The target here is a BLUF domain-containing protein from the bacterium Rhizobiales bacterium UBA3134. BLUF domains are known as flavin-binding sensors of blue light. Everything below, structures and binding outcomes alike, comes from computer models, and nothing has been tested in a lab.

Target sequence: MLSYILYLSRRRASTSNDDIAHMLVGAQSFNDRHALTGLLVCGRHWFLQHLEGHENNIEKAYQRILNSKLHDSLSILGSGLLLGREFATRSMAGLGSSKLDTAMAEIGLEPSGNTVMSTDRTKLVNVLAASRRILETAAGIDTSAPVIFID

The starting design is an 81-residue minibinder with three helices.

Starting design: DDDDDDDDDEESKEELAEAIETLILLAIMYQLAKEDGGATEEELKPFKEEMNEHYDIIEDEDGGPGSKLAKDAKELLKAVD

Folding the sequences together gives this model.
Amino acid sequence: MLSYILYLSRRRASTSNDDIAHMLVGAQSFNDRHALTGLLVCGRHWFLQHLEGHENNIEKAYQRILNSKLHDSLSILGSGLLLGREFATRSMAGLGSSKLDTAMAEIGLEPSGNTVMSTDRTKLVNVLAASRRILETAAGIDTSAPVIFID
Amino acid sequence: DDDDDDDDDEESKEELAEAIETLILLAIMYQLAKEDGGATEEELKPFKEEMNEHYDIIEDEDGGPGSKLAKDAKELLKAVD
């Protein structure tokens, strides 16, 4: 069954941009082997990630994410079945922006470790898929997108 | 008339990349705020205005083969509607 997970987590203060770049190389390799696609958004203080693939492989990826030393206080914002894959075929794209840490706090979304579940994330998933398409186009039409951090 | 040859490619590409990344992050945040019900229309309005500003940058900086990029960005704006 094709499924997805969307989570928000707190980036640890000790996690450098180099740590994230290194982790993304490993994540891209893992996701390629397991046919996982997704988008990772990196703030200075949080991560937001959407990941899609077959449910057994999503579960494996989730265990790797839970065990990562780069973050804590993980909150699942959504999960469920997908009728079809929403993202392009490549494993991971990433973004960063310090401006969005402030915006997240103002709208009341903070990495807290509490699970906030919505059963209907269709529109958000569509937004994430459109976002991934822009990143793939911007990366020179290659289906692999690098991690990009904006400060 | 020969302004096209001076192509300030490095500066334009940096501005384009930043506009793309900001637009994407704002769109994701806008949609999260809408779906989770924590934000009012007034709180969401600045996000939408800023998204439009960055779309304008994308359209202005890459009008040639990058018109696919402007189309992709327009699809993102429609997805948050």

Helix 1 does most of the touching. I20, I24, L25, I28, M29 and L32 form a greasy stripe along it, facing target residues such as L95, L100, I107, L124, L128 and I134. Near its end, E35 and D36 both form salt bridges with the target's R121. Helix 3 adds L69, D72, L76 and A79, which lie over the target's V127, I134 and T137. Helix 2 contributes only F47, against A103 and I107.

Each variant below is compared with the baseline, meaning the best design so far. Mutations are kept only when the variant is predicted to beat it.

## I24->Y, helix 1

Quick question: does I24->Y make the binder bind the target better? In the baseline, I24 sits mid-helix and packs against the target's L95, S131, I134 and L135.

No, it is predicted to bind far worse. The model finds no convincing way to dock the variant, so there are no new contacts to read. A likely reason is size: tyrosine is much bulkier than isoleucine and brings a polar hydroxyl into a mostly greasy spot. I24 stays.

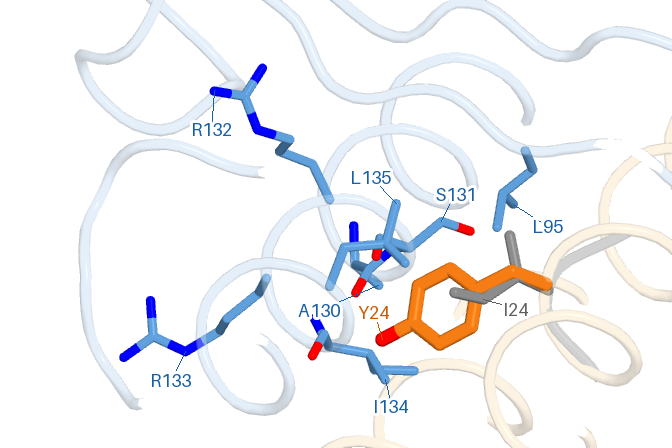
I24->Y laid onto the baseline's pose, with the old side chain in gray, the new one in orange and target residues including L95, I134 and L135 in blue. In every panel, a dashed line is a polar contact in that particular model; the text goes by what most predictions agree on, which may be fewer bonds.

## L32->E, helix 1

What would you expect L32->E to do to the strength of binding, if anything? L32 rests on three target leucines, L48, L109 and L124.

The prediction is that it weakens binding severely. No trustworthy bound arrangement comes out of the model. The probable cause is charge, since glutamate puts a negative group where the target offers only hydrophobic side chains. The baseline is unchanged.

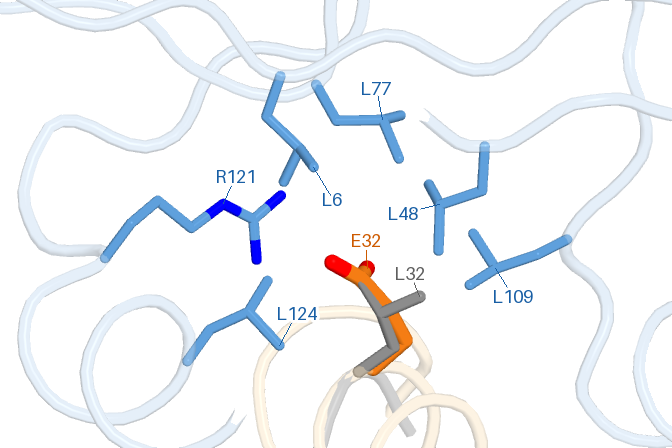
L32->E laid onto the baseline's pose, near the target's L48, L109 and L124.

## V80->W, C-terminal loop

How does the V80->W variant compare with the baseline in its affinity for the target? V80 lies in the loop after helix 3 and has one contact, the target's V127.

It falls far short of the baseline, according to the prediction. The model can't place the variant reliably on the target. Tryptophan is far larger than valine, and the extra bulk may be more than this edge can take, though without a dependable pose that remains a guess. V80 is retained.

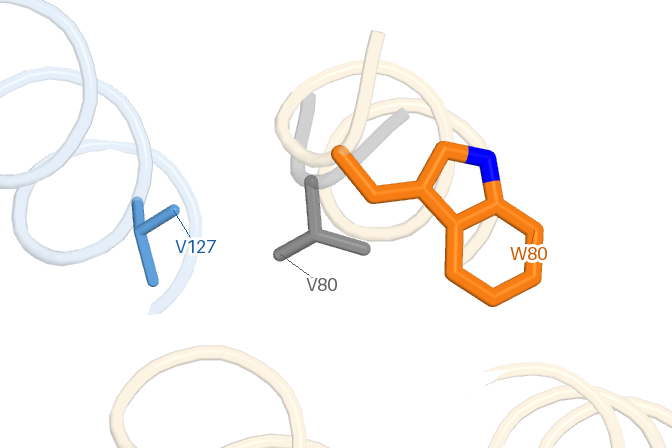
V80->W, with the target's V127.

## L76->F, helix 3

Will the target be bound less tightly after L76->F? L76 packs on the target's V127, A130 and I134.

Yes, much less tightly, if the model is right. Again the docking is too uncertain to list contacts. Phenylalanine is just as greasy as leucine, so lost hydrophobicity is an unlikely culprit; the larger, flat ring is a better suspect. Leucine remains in the baseline.

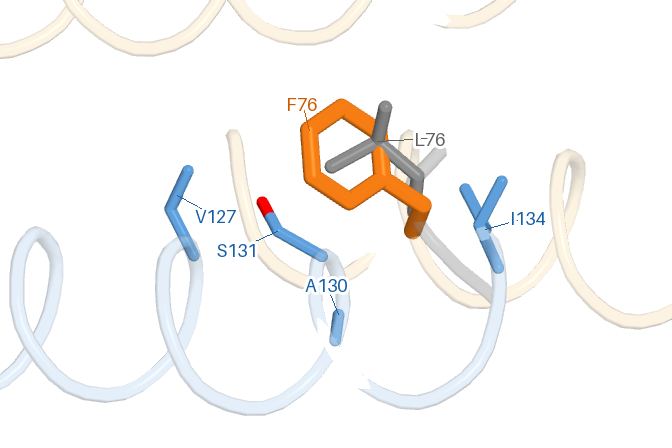
L76->F, with the target's V127, A130, S131 and I134.

## D72->H, helix 3

Is D72->H favourable or unfavourable for binding? D72 packs on the target's I134 and hydrogen-bonds to T137.

Neither; it is predicted to be neutral. H72 keeps both of those contacts, packs on T137 as well and reaches R133. Elsewhere, the binder's E75 gains a salt bridge with R133, while E21 loses its contact with I150. The gains and the loss may roughly cancel out. With no predicted improvement, D72 stays for now.

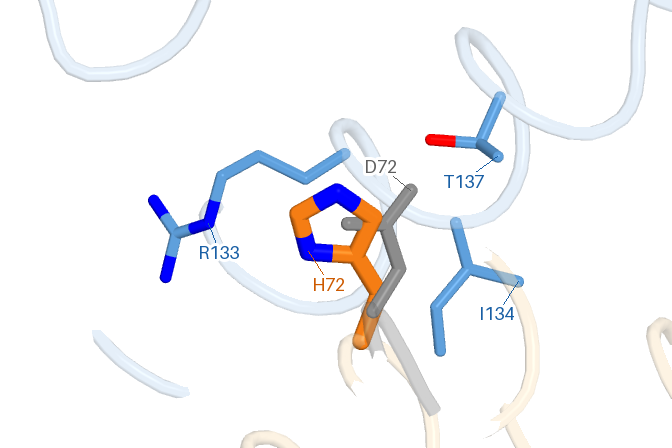
D72->H, with the target's R133, I134 and T137.

## F47->Y with D72->Q, helices 2 and 3

Does combining F47->Y and D72->Q make the binder bind the target better? F47 packs on the target's A103 and I107, while D72 touches I134 and hydrogen-bonds to T137.

Yes, binding is predicted to go up. Y47 swaps its greasy contacts for a hydrogen bond to the target's E106, which its hydroxyl makes possible. Q72 keeps the hydrogen bond to T137 and packs on both T137 and I134. The two mutations arrive together, so the gain can't be assigned to either one. Both carry forward into the new baseline.

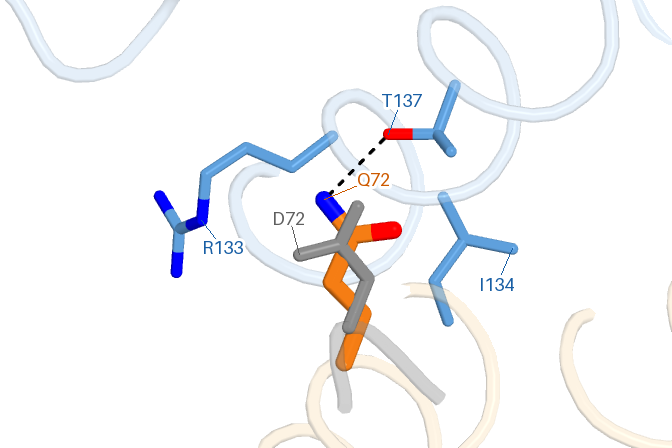
D72->Q, with the target's R133, I134 and T137.

## L76->Y, helix 3

What would you expect L76->Y to do to the strength of binding, if anything? L76 still sits against the target's V127, A130 and I134.

It is expected to weaken it greatly. The variant has no dependable docked position. Like phenylalanine, tyrosine places a large ring where leucine was, and it adds a polar hydroxyl too, so poor fit is again a reasonable inference. L76 is kept.

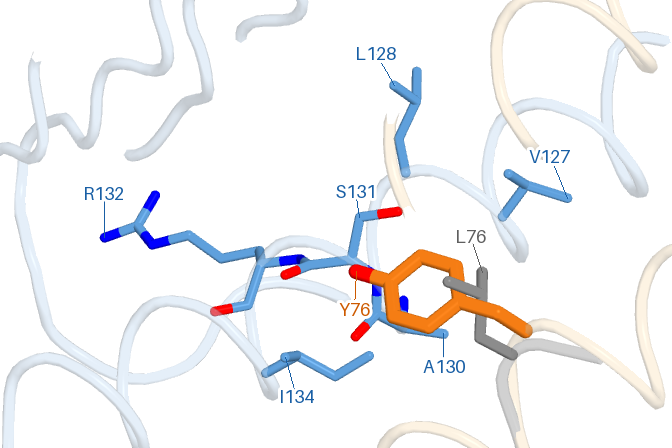
L76->Y laid onto the baseline's pose, near the target's V127, A130 and I134.

## I28->Q with Y47->L, helices 1 and 2

How does the variant carrying I28->Q and Y47->L compare with the baseline in its affinity for the target? I28 packs on the target's L128, and Y47 hydrogen-bonds to E106.

It is predicted to fall far short. Neither new side chain can be given contacts, because the modelled complex is not convincing. Q28 puts a polar group beside a leucine, and L47 can't make the hydrogen bond that Y47 made. Either change could do harm, and this pair doesn't show which one matters. Both are dropped.

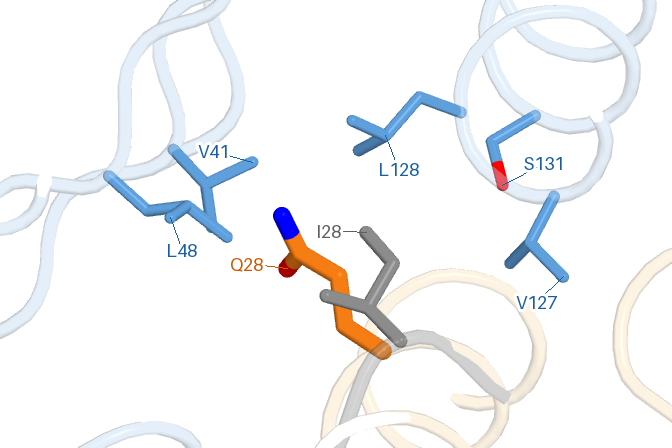
I28->Q laid onto the baseline's pose, near the target's V41, L48, V127 and L128.

## Q72->N, helix 3

Will the target be bound less tightly after Q72->N? Q72 packs on the target's I134 and T137 and hydrogen-bonds to T137.

No, about equally tightly, by the model's reckoning. N72 keeps the hydrogen bond and the contact with I134 but no longer packs on T137. Asparagine has the same amide group on a shorter chain, which probably explains why so little changes. Q72 remains in the baseline.

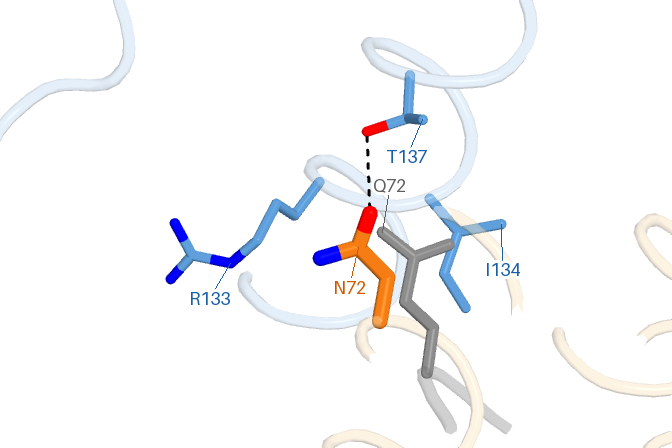
Q72->N, with the target's R133, I134 and T137.

## L76->H, helix 3

Is L76->H favourable or unfavourable for binding? The leucine's partners are, as before, the target's V127, A130 and I134.

Strongly unfavourable, the model predicts. It offers no reliable pose for this variant either. Histidine is a ring and more polar than leucine, so it likely suits these mostly hydrophobic neighbours poorly. Leucine holds its place.

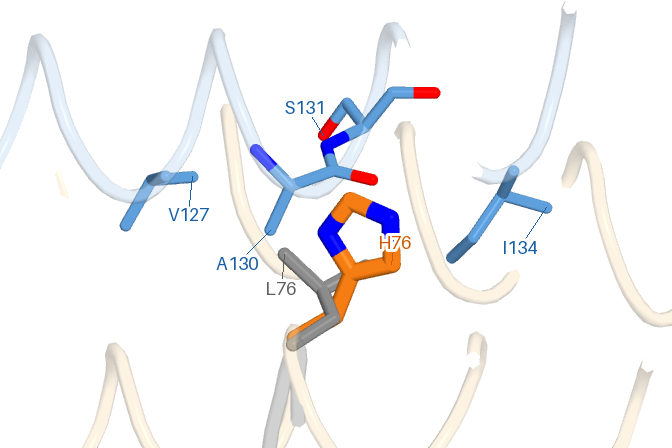
L76->H laid onto the baseline's pose, near the target's V127, A130, S131 and I134.

## G38->L, loop after helix 1

Does G38->L make the binder bind the target better? G38 has no side chain beyond a hydrogen and makes no steady contact with the target.

Yes, predicted binding improves. L38 packs on the target's I107 and L109, and the binder's L32 also reaches L77. The simplest reading is that a greasy side chain now covers hydrophobic surface that glycine left open. This mutation came alone, so the predicted gain belongs to it. G38->L joins the baseline.

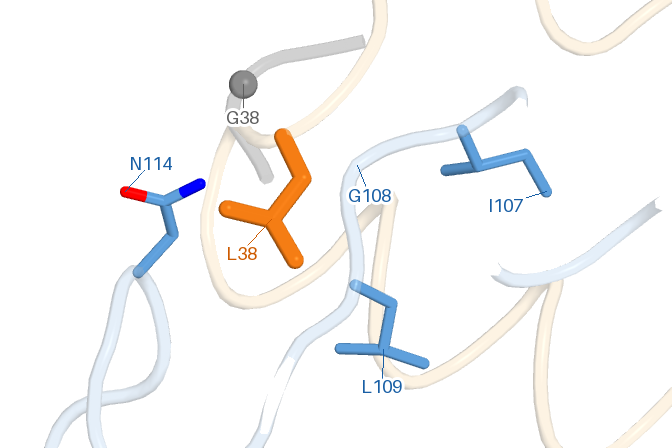
G38->L, with the target's I107, G108, L109 and N114.

## E35->K, helix 1

What would you expect E35->K to do to the strength of binding, if anything? E35 forms a salt bridge with the target's R121, and its side chain also hydrogen-bonds to the backbone of L124.

The model expects it to weaken binding drastically. K35 packs on T119 and D120 instead. The neighbouring D36 loses its own salt bridge with R121, L32 lets go of L77, and the binder's K34 ends up close to the target's K123, positive near positive. The charge reversal is the likely cause, because lysine can't pair with an arginine. E35 stays.

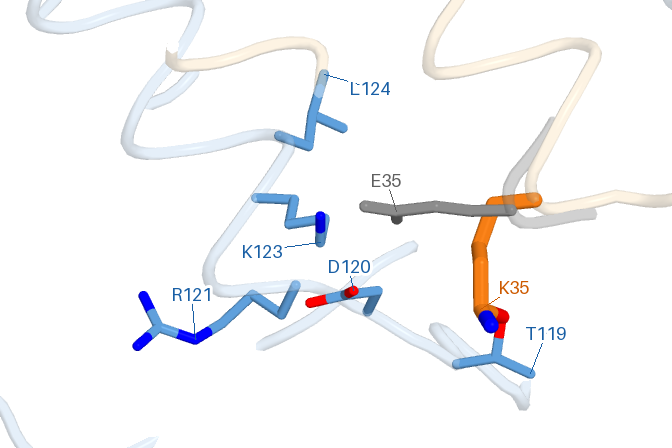
E35->K, with the target's T119, D120, R121, K123 and L124.

## M29->I with D36->S, helix 1

How does the variant with M29->I and D36->S compare with the baseline in its affinity for the target? M29 packs on the target's A103, M104 and I107, and D36 forms a salt bridge with R121.

It is predicted to fall short. I29 holds on to A103 and M104 and picks up L100, but loses I107. S36 has only a faint contact with V116. Serine carries no charge, so the lost salt bridge is a plausible cause, yet the two changes can't be separated here. Neither is kept.

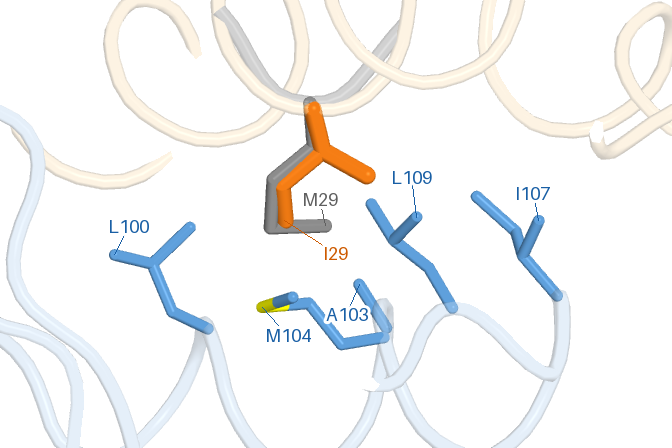
M29->I, with the target's L100, A103, M104, I107 and L109.

## I20->W, helix 1

Will the target be bound less tightly after I20->W? I20 packs on the target's I134, near the start of the helix.

Yes, far less tightly, according to the prediction. The modelled complex is too uncertain to interpret contact by contact. Tryptophan is much larger than isoleucine, and crowding is the natural suspicion. I20 is retained.

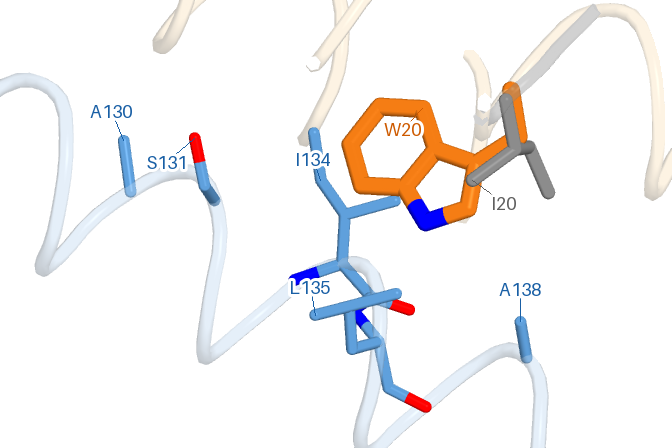
I20->W laid onto the baseline's pose, near the target's A130, S131, I134, L135 and A138.

## I28->M, helix 1

Is I28->M favourable or unfavourable for binding? I28 packs on the target's L128.

Unfavourable, in the model's view, though the variant can still be docked. M28 keeps L128 and even adds V41, so the contacts don't explain the drop. Methionine is longer and more flexible than isoleucine, which may make it a poorer fit. I28 stays.

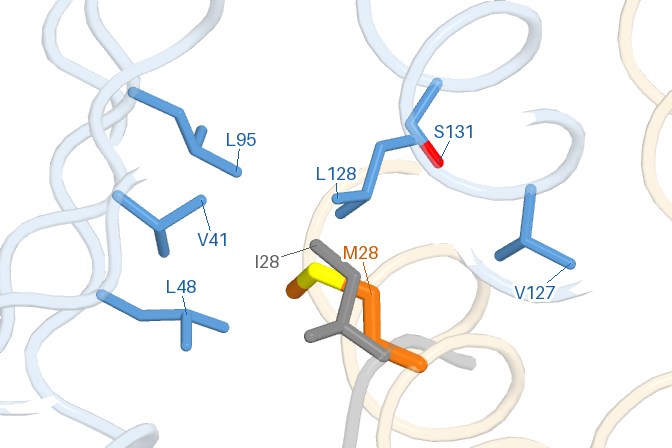
I28->M, with the target's V41, L48, L95, V127, L128 and S131.

## E21->I, helix 1

Does E21->I make the binder bind the target better? E21 packs on the target's L95.

No, predicted binding stays about the same. I21 keeps L95 and adds I150, and the binder's T22 now touches K99. More greasy contact might be expected to help, but nothing in the contacts shows why it doesn't. E21 remains.

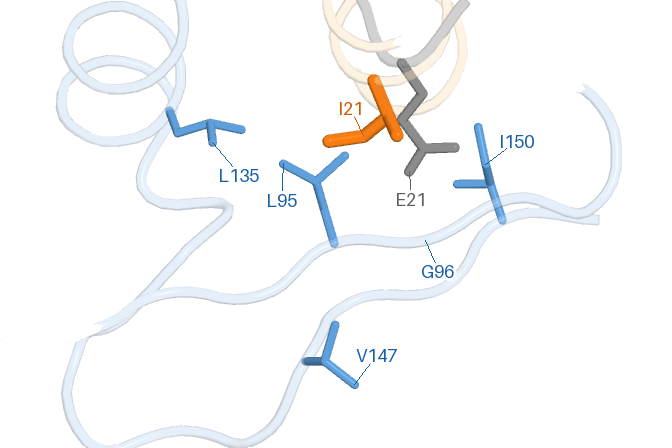
E21->I, with the target's L95, G96, L135, V147 and I150.

## D36->N, helix 1

What would you expect D36->N to do to the strength of binding, if anything? D36 forms a salt bridge with the target's R121.

It is predicted to weaken it. N36 still hydrogen-bonds to R121, adds another hydrogen bond to the backbone of V116 and packs on T115, while L32 loses L77. Asparagine is close to aspartate in size but has no charge, so the missing negative charge is the likely problem. D36 is kept.

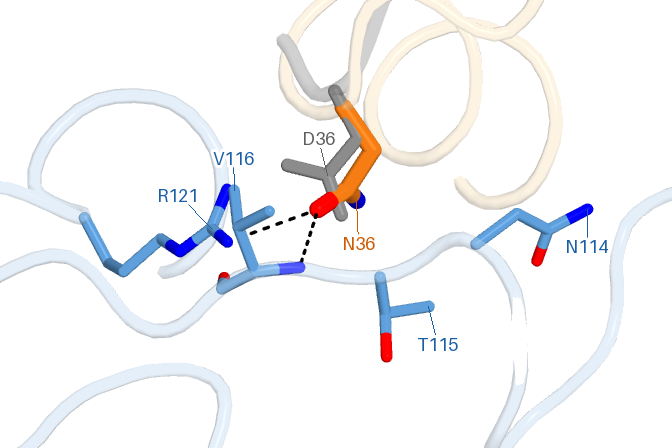
D36->N, with the target's N114, T115, V116 and R121.

## L25->I, helix 1

How does the L25->I variant compare with the baseline in its affinity for the target? L25 packs on the target's L95 and L100.

It is predicted to outperform the baseline. I25 keeps both contacts and adds S97 and K99. Elsewhere on the binder, T22 touches K99, A79 touches N126, and D81 forms a salt bridge with K123. Isoleucine is as greasy as leucine but branches differently, so shape may be what counts. L25->I is carried forward.

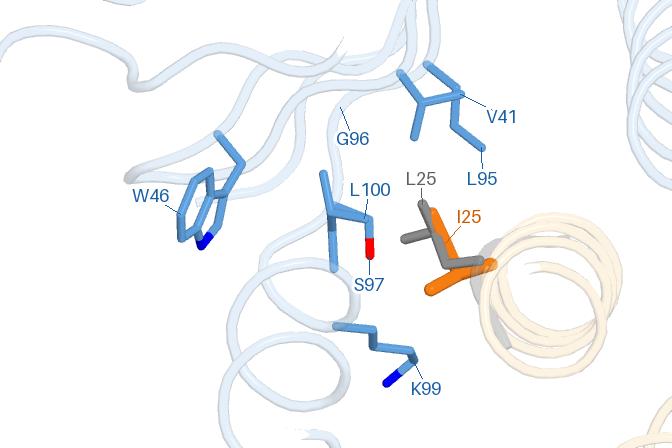
L25->I, with the target's V41, L95, S97, K99 and L100.

## What this target asks of a binder

The last variant is the best design overall. It differs from the start by L25->I, G38->L, F47->Y and D72->Q, and is predicted to bind far better.

Final design: DDDDDDDDDEESKEELAEAIETLIILAIMYQLAKEDGLATEEELKPYKEEMNEHYDIIEDEDGGPGSKLAKQAKELLKAVD

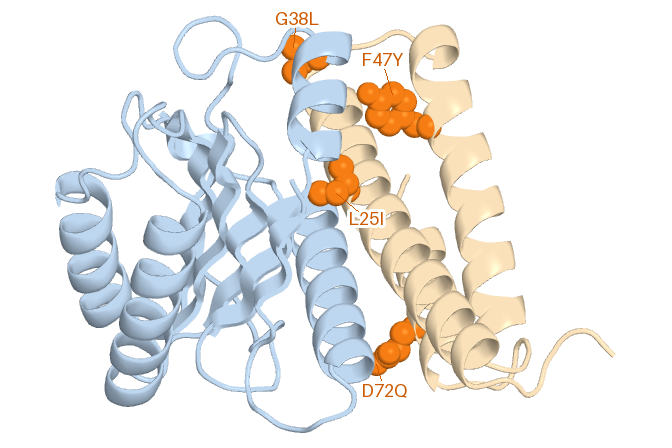
The whole final complex, with the target in pale blue, the binder in pale orange and the side chains that differ from the start as orange spheres.

The predictions favor a helix 1 with a compact, greasy face. Isoleucine serves well at 20, 24, 25 and 28, and leucine at 32. Large aromatics at 20 and 24 and a charge at 32 are predicted to be very costly. At 28 even methionine looks worse, and glutamine did badly in a pair that leaves its own share unclear.

At the end of that helix, the target's R121 calls for negative charge. E35 and D36 both supply it. Lysine at 35 is predicted to do great harm, and neutral asparagine at 36 also loses ground despite its hydrogen bonds. Just beyond, a leucine at 38 covers I107 and L109, a gain predicted for that mutation alone.

On helix 3, position 76 favors leucine, and all three ring-bearing replacements are predicted to fail badly. Valine at 80 is also preferred to tryptophan. Position 72 is more forgiving: aspartate and histidine score alike, as do glutamine and asparagine, and all four hydrogen-bond to T137. Position 21 also tolerates a change from glutamate to isoleucine.

Some questions stay open. Tyrosine at 47 gains a hydrogen bond to E106, but it was only ever changed alongside another residue, as was M29, so their separate effects are unknown. In short, the models favor filling the greasy groove with modest aliphatic side chains, keeping acids opposite R121, and avoiding bulky rings or misplaced charge at the packed positions.